Student: The target is a DUF4268 domain-containing protein from Bacteroidota.

Target sequence: MYSKQEAAVIRHRFWTALGKYLAPIPFAGNEKQNWINYKTGIKNIFFKTFADNKKASACIELAMASEEQREKKFHLLLNLIKQSGSSLKDWQTEKKSYNEQGKPVALIYMDLYPVNIYKEEDWPLVIGFLKEKMIAFDAFWTQYKDIIEHDPGANCIDK

Starting binder: MSFSPAERRAIRQYIEYYEILRFLFGREKAERLFSRLQRRVRSEAGRSILRRFGFDPDNPEGVEAFVDALRRAQ

Computed backbone of the complex, before any changes:
Amino acid sequence: MYSKQEAAVIRHRFWTALGKYLAPIPFAGNEKQNWINYKTGIKNIFFKTFADNKKASACIELAMASEEQREKKFHLLLNLIKQSGSSLKDWQTEKKSYNEQGKPVALIYMDLYPVNIYKEEDWPLVIGFLKEKMIAFDAFWTQYKDIIEHDPGANCIDK
Amino acid sequence: MSFSPAERRAIRQYIEYYEILRFLFGREKAERLFSRLQRRVRSEAGRSILRRFGFDPDNPEGVEAFVDALRRAQ
């Protein structure tokens, strides 16, 4: 197995390689973005990607502190995804989960397994998967961000 | 010769996998990694494409020609 330092180098090389491969792909919107560190522009809504020795994931995370506001936004997103006909309709959902910090969240996500980024032969599987999910998310988000941001429940002053 | 929807998806996937490997690692390493990667393909459609195009997993130098044949078959 790899040492702790060797594993960190390989992870850095993987994410660097993904960024290089994605760089020529245009975003749907006018703003500059970063595929690897995508900014949704809405507080407490994150788009996260993950890959390790077991799986790769693409995930929309809703992290509002208020369970009521989190559930309202969760259902709004699911309704918009369904209405749009986006491939995001095929993603898995968890209305109640916890993030890596132990905070309660809602998730809309897709996993690819088994894959292992410490095997370079798996990199096209993972990169192809993440590219597809990132493009699908960006297209959906660009189309619906203004609606999501200005939904009457989204403007609650309490988190 | 016609291809099922699953076979057409497999063709697109093999092309993209090689294009990613070629972009990241250059031809020689991409050919070796592709030869190892295709052995993990267990779907009937993926195996069908390998058979129909006569892919030889023990000859990495043939990978470029195999992928070119897939591009022509799209």
């Amino acid at each position: 197995m790899y040492s702790k330092q060797e594993a960190a180098v390989i992870r850095h090389r993987f994410w660097t390689a993904l960024g290089k491969y994605l760089a020529p792909i245009p975003f749907a919107g006018n703003e500059k973005q970063n595929w690897i560190n995508y900014k949704t522009g809405i507080k407490n809504i994150f788009f996260k990607t993950f890959a390790d020795n077991k799986k790769a994931s693409a995930c929309i995370e809703l992290a509002m502190a208020s369970e009521e506001q989190r559930e309202k936004k969760f259902h709004l997103l699911l309704n918009l995804i369904k209405q749009s006909g986006s491939s995001l309709k095929d993603w898995q959902t968890e209305k109640k989960s916890y993030n890596e910090q132990g905070k309660p969240v809602a998730l809309i996500y897709m996993d690819l397994y088994p894959v292992n980024i410490y095997k370079e032969e798996d990199w096209p599987l993972v990169i192809g998967f993440l590219k597809e999910k990132m493009i699908a998310f960006d297209a959906f988000w660009t189309q619906y961000k203004d609606i999501i941001e200005h939904d009457p429940g989204a403007n609650c002053i309490d988190k | 010769m016609s291809f099922s929807p699953a076979e057409r998806r497999a063709i697109r996937q093999y092309i993209e996998y090689y294009e990613i490997l070629r972009f990241l690692f250059g031809r020689e390493k991409a050919e070796r990694l592709f030869s190892r990667l295709q052995r993990r393909v267990r779907s009937e459609a993926g195996r069908s494409i390998l058979r129909r195009f006569g892919f030889d997993p023990d000859n990495p130098e043939g990978v470029e020609a195999f992928v070119d044949a897939l591009r022509r078959a799209q």

Tutor: All structures and binding effects here are predicted by computation rather than measured.

Student: What does the first step, I20->K in the binder's first helix, do?

Tutor: It is computed to be strongly unfavorable. I20 rests against target Y21, P124 and I127. Lysine loses I127, and binder E16 loses its salt bridge to target K131. A charge probably suits this nonpolar patch poorly, so the starting design remains the running best.

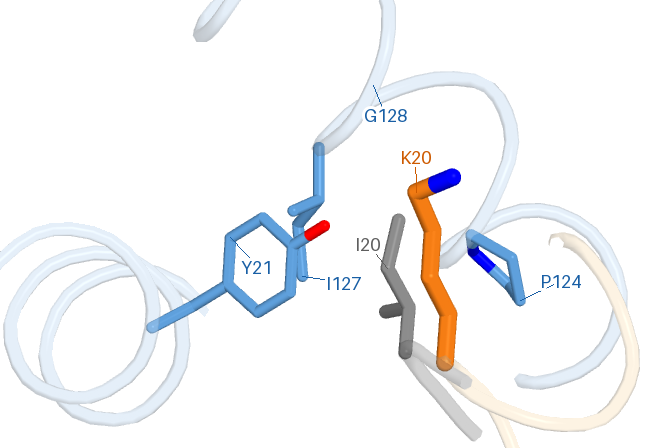
I20->K beside target Y21, P124, I127 and G128, with the old side chain gray, the new one orange and target residues blue. Here and below, any dashes link polar atoms that lie close in one sampled model; a bond that most other predictions lack is treated as absent in the text.

Student: And I20->V?

Tutor: That replacement is computed to be unfavorable, though less so. Valine reaches the same target residues, but with one carbon fewer it may fill the space less well. I20 stays.

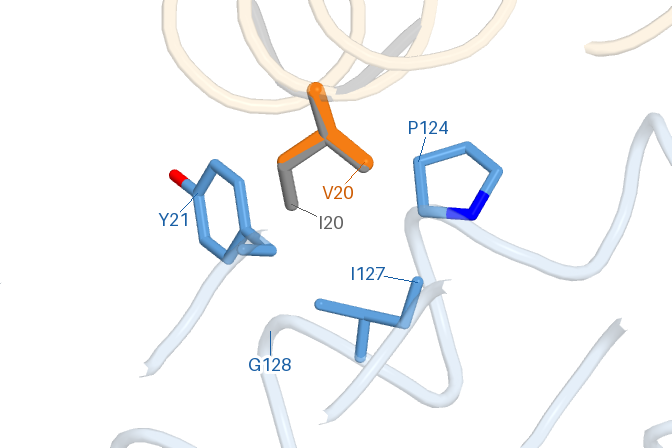
I20->V with target Y21, P124, I127 and G128.

Student: What about L33->N, in the second helix?

Tutor: The computed effect is unfavorable, so L33 stays. Leucine lies against target E120 and E121, whereas asparagine makes no lasting contact, and binder K29 loses its salt bridge to E120. Even glutamates have nonpolar stems, which leucine probably covers better.

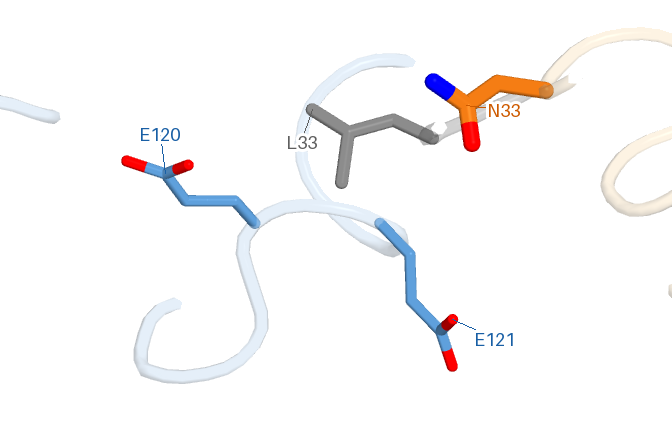
L33->N with target E120 and E121.

Student: How do I20->E and L24->F fare together?

Tutor: The pair is computed to be strongly unfavorable, and neither is kept. E20 hydrogen-bonds to target Y21 but gives up P124 and I127. L24 touches target A17, and phenylalanine adds Y21, W123 and I127. Charge at 20 may be the problem, as with lysine, but this step cannot separate the replacements.

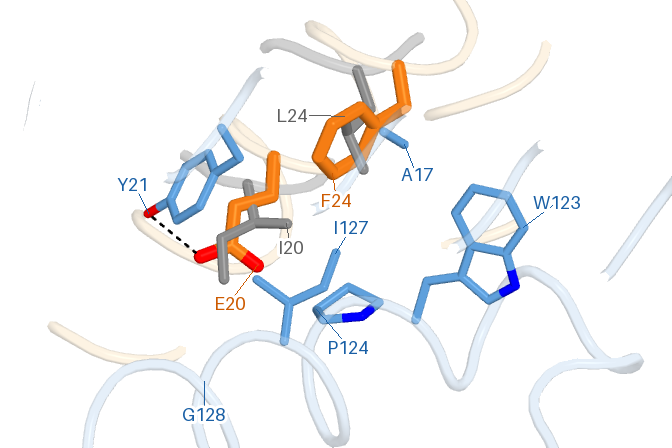
I20->E and L24->F with target A17, Y21, W123, P124, I127 and G128.

Student: What happens with L37->K?

Tutor: It is computed to be strongly unfavorable and is dropped. From the second helix, L37 covers target P124 and L125. Lysine instead touches E121 and forms a salt bridge with D122, while binder R36 loses its bridge to E121. The new charge pair apparently cannot replace the nonpolar packing.

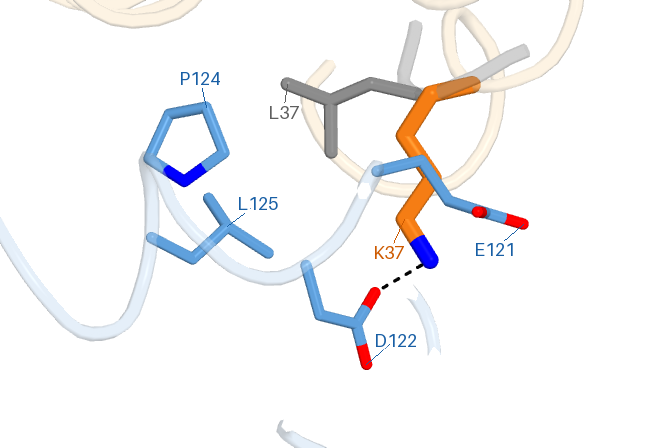
L37->K with target E121, D122, P124 and L125.

Student: And F23->A with L37->Y?

Tutor: Together they are computed to be unfavorable, leaving the running best unchanged. F23 leans on target K20 and Y21, which alanine no longer holds. Tyrosine at 37 keeps target L125 but loses P124. Either loss could account for the result.

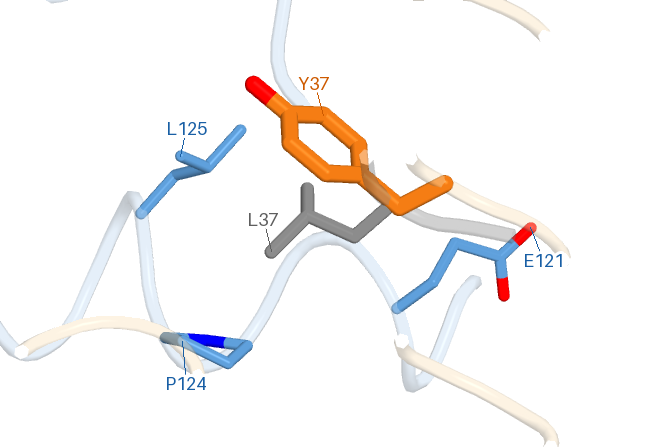
L37->Y with target E121, P124 and L125.

Student: What about Y17->I with L21->S, both in the first helix?

Tutor: This pair is computed to be favorable and becomes the running best. Y17 touches target P124 and L125, while isoleucine keeps only L125. L21 sits against P124, which serine only grazes. Nearby, binder L24 moves from target A17 to W123, and binder E16 gains a hydrogen bond to target Y21. Smaller side chains may let the helix settle differently, though neither can take the credit from this step alone.

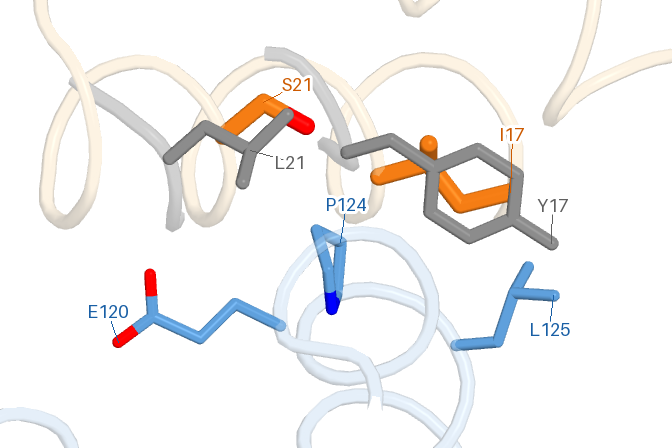
Y17->I and L21->S with target E120, P124 and L125.

Student: What does R40->A do to that design?

Tutor: Its computed effect is unfavorable. R40, in the second helix, forms a salt bridge with target D122, hydrogen-bonds to the backbone of loop residue P114 and touches L125. Alanine retains only L125, suggesting that the polar interactions matter. R40 stays.

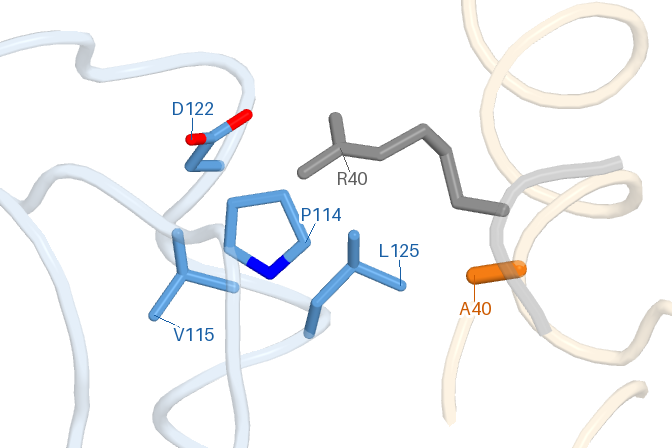
R40->A with target P114, V115, D122 and L125.

Student: And E16->D?

Tutor: This one is computed to be favorable, and D16 joins the running best. The shorter acid keeps the salt bridge to target K131, but loses the hydrogen bond to Y21 and the packing against both residues. The contacts do not explain the gain.

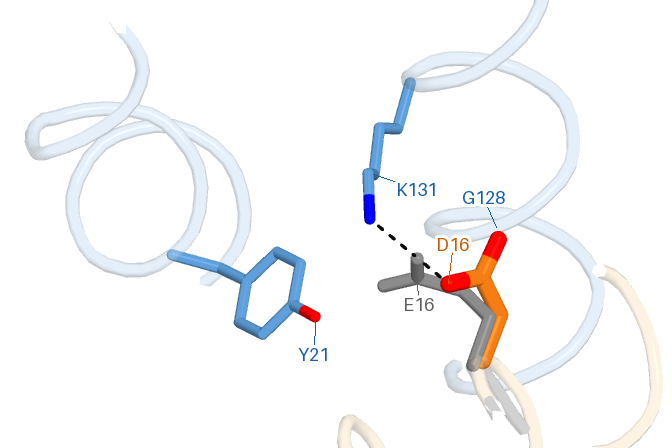
E16->D with target Y21, G128 and K131.

Student: How does I17->A fare?

Tutor: It is computed to be unfavorable, so I17 stays. Isoleucine presses against target L125, whereas alanine only brushes P124. This position seems to need enough nonpolar length to reach L125.

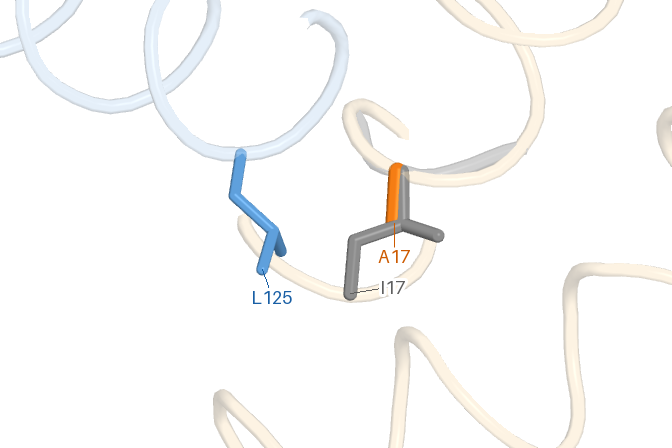
I17->A with target L125.

Student: What about I20->W?

Tutor: Tryptophan is computed to be strongly unfavorable and is not kept. It retains target Y21, P124 and I127 and adds A17, but binder F23 loses target K20. The large ring may crowd its neighbors, so touching more of the target need not help.

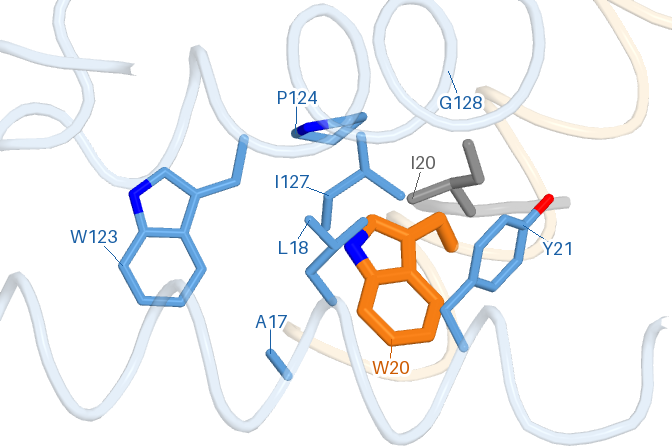
I20->W with target A17, L18, Y21, W123, P124, I127 and G128.

Student: And I20->W combined with D16->I?

Tutor: The combination is also computed to be strongly unfavorable, and both are dropped. I16 trades the salt bridge to target K131 for packing on G128 and K131. W20 touches the same target residues as isoleucine, but binder F23 loses target K20 and Y21. Since tryptophan alone fares badly, this says little about position 16.

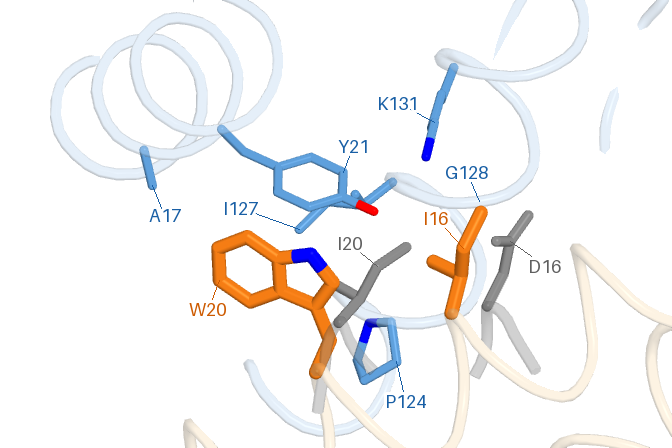
I20->W and D16->I with target A17, Y21, P124, I127, G128 and K131.

Student: What does I17->L give?

Tutor: It is computed to be about neutral. Leucine keeps target L125 and adds P124. Either of these similarly sized side chains appears to serve, and the running best retains I17.

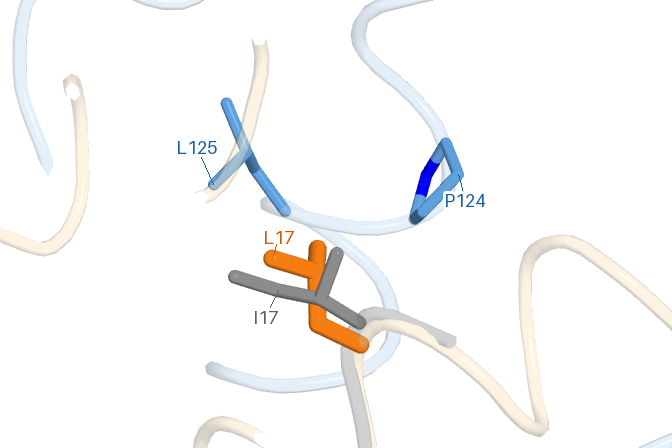
I17->L with target P124 and L125.

Student: What about S21->L, restoring the original residue?

Tutor: The reversal is computed to be strongly unfavorable, so S21 stays. Both side chains touch target P124, but with leucine, binder F25 loses P124 and binder L33 loses target E121. This isolates a preference for serine in the current design, perhaps because its small size lets the neighbors approach the target.

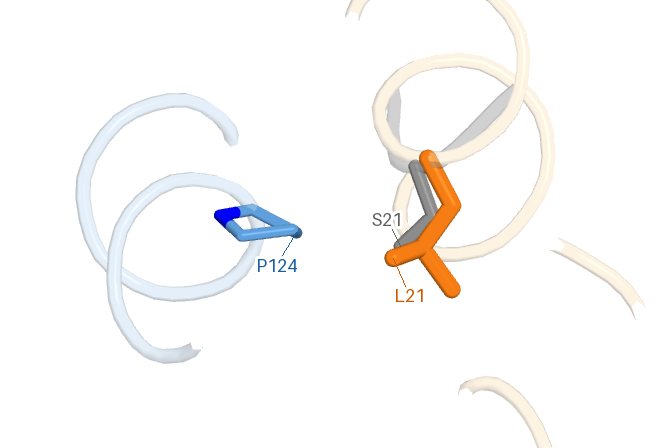
S21->L with target P124.

Student: And L24->R with F25->L?

Tutor: The computed result is strongly unfavorable, and neither is carried forward. L24 now nestles against target W123, P124 and I127. Arginine keeps W123 and forms a salt bridge with E120, but leaves the other two. F25 lies on target E120 and P124, while leucine finds no stable contact. Lost packing probably outweighs the bridge, though each replacement's share is unclear.

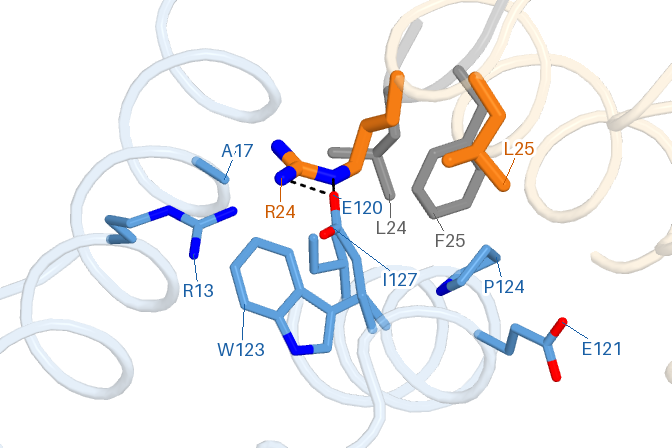
L24->R and F25->L with target R13, A17, E120, E121, W123, P124 and I127.

Student: What does F23->M do?

Tutor: It is computed to make little difference. Methionine keeps target K20 and Y21 and adds A17, while binder L24 loses target I127. An aromatic ring seems unnecessary here, but F23 remains in the running best.

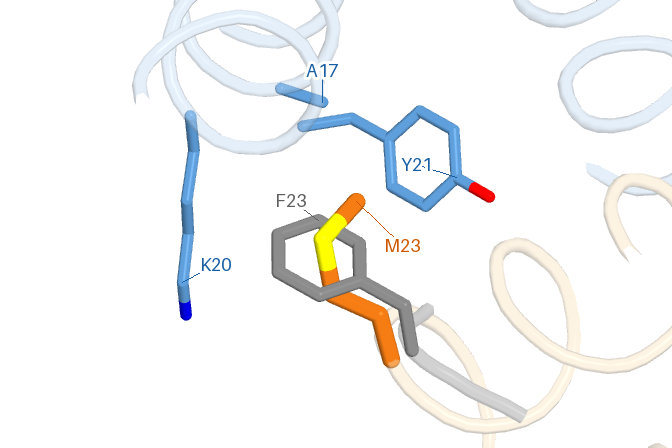
F23->M with target A17, K20 and Y21.

Student: And L24->W?

Tutor: That replacement is computed to be strongly unfavorable, so L24 stays. Tryptophan touches only target A17, abandoning W123, P124 and I127, and binder F23 loses target K20 and Y21. The ring is probably too bulky for the space leucine occupies.

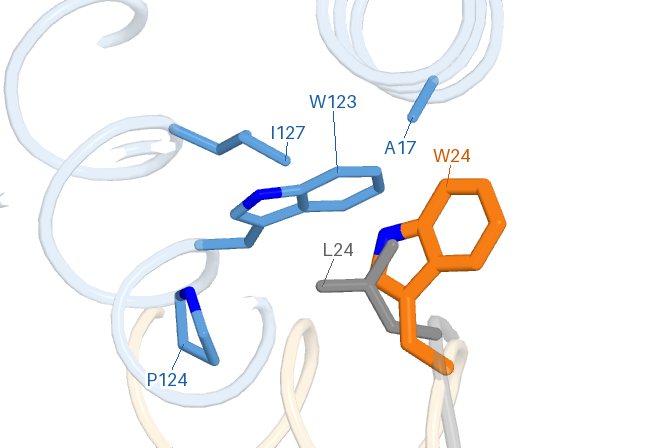
L24->W with target A17, W123, P124 and I127.

Student: Which design is best overall?

Tutor: The one carrying E16->D, Y17->I and L21->S, which is predicted to bind better than the start.

Final binder: MSFSPAERRAIRQYIDIYEISRFLFGREKAERLFSRLQRRVRSEAGRSILRRFGFDPDNPEGVEAFVDALRRAQ

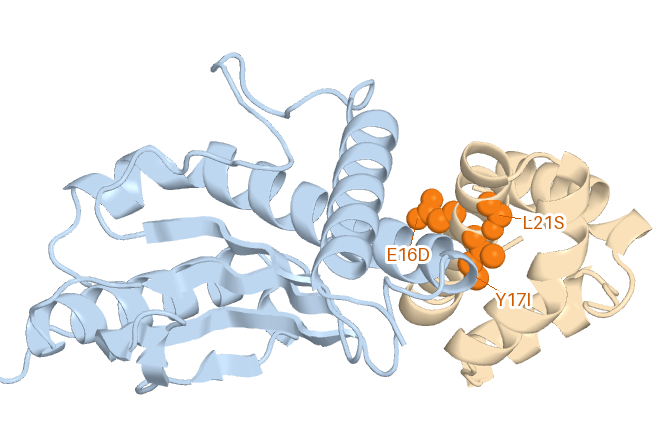
The final complex, with the target pale blue, the binder pale orange and side chains that differ from the start as orange spheres.

Student: What does this target want from a binder?

Tutor: The predictions favor medium-sized nonpolar side chains over target Y21, W123, P124, L125 and I127. On the binder, that means isoleucine at 20, leucine at 24 and 37, and isoleucine or leucine at 17, with a small serine at 21. Around these, phenylalanine or methionine at 23 covers target K20 and Y21, and leucine at 33 meets target E121. Binder F25 also touches target P124, although its contribution is never isolated.

Among the charged positions, the predictions favor aspartate at 16, facing target K131, and arginine at 40, reaching target D122 and the P114 backbone. They argue against charge at 20 or 37, tryptophan at 20 or 24, leucine at 21, and trimming 17, 20, 33 or 40. A new salt bridge is not expected to help when it costs the packing around target P124.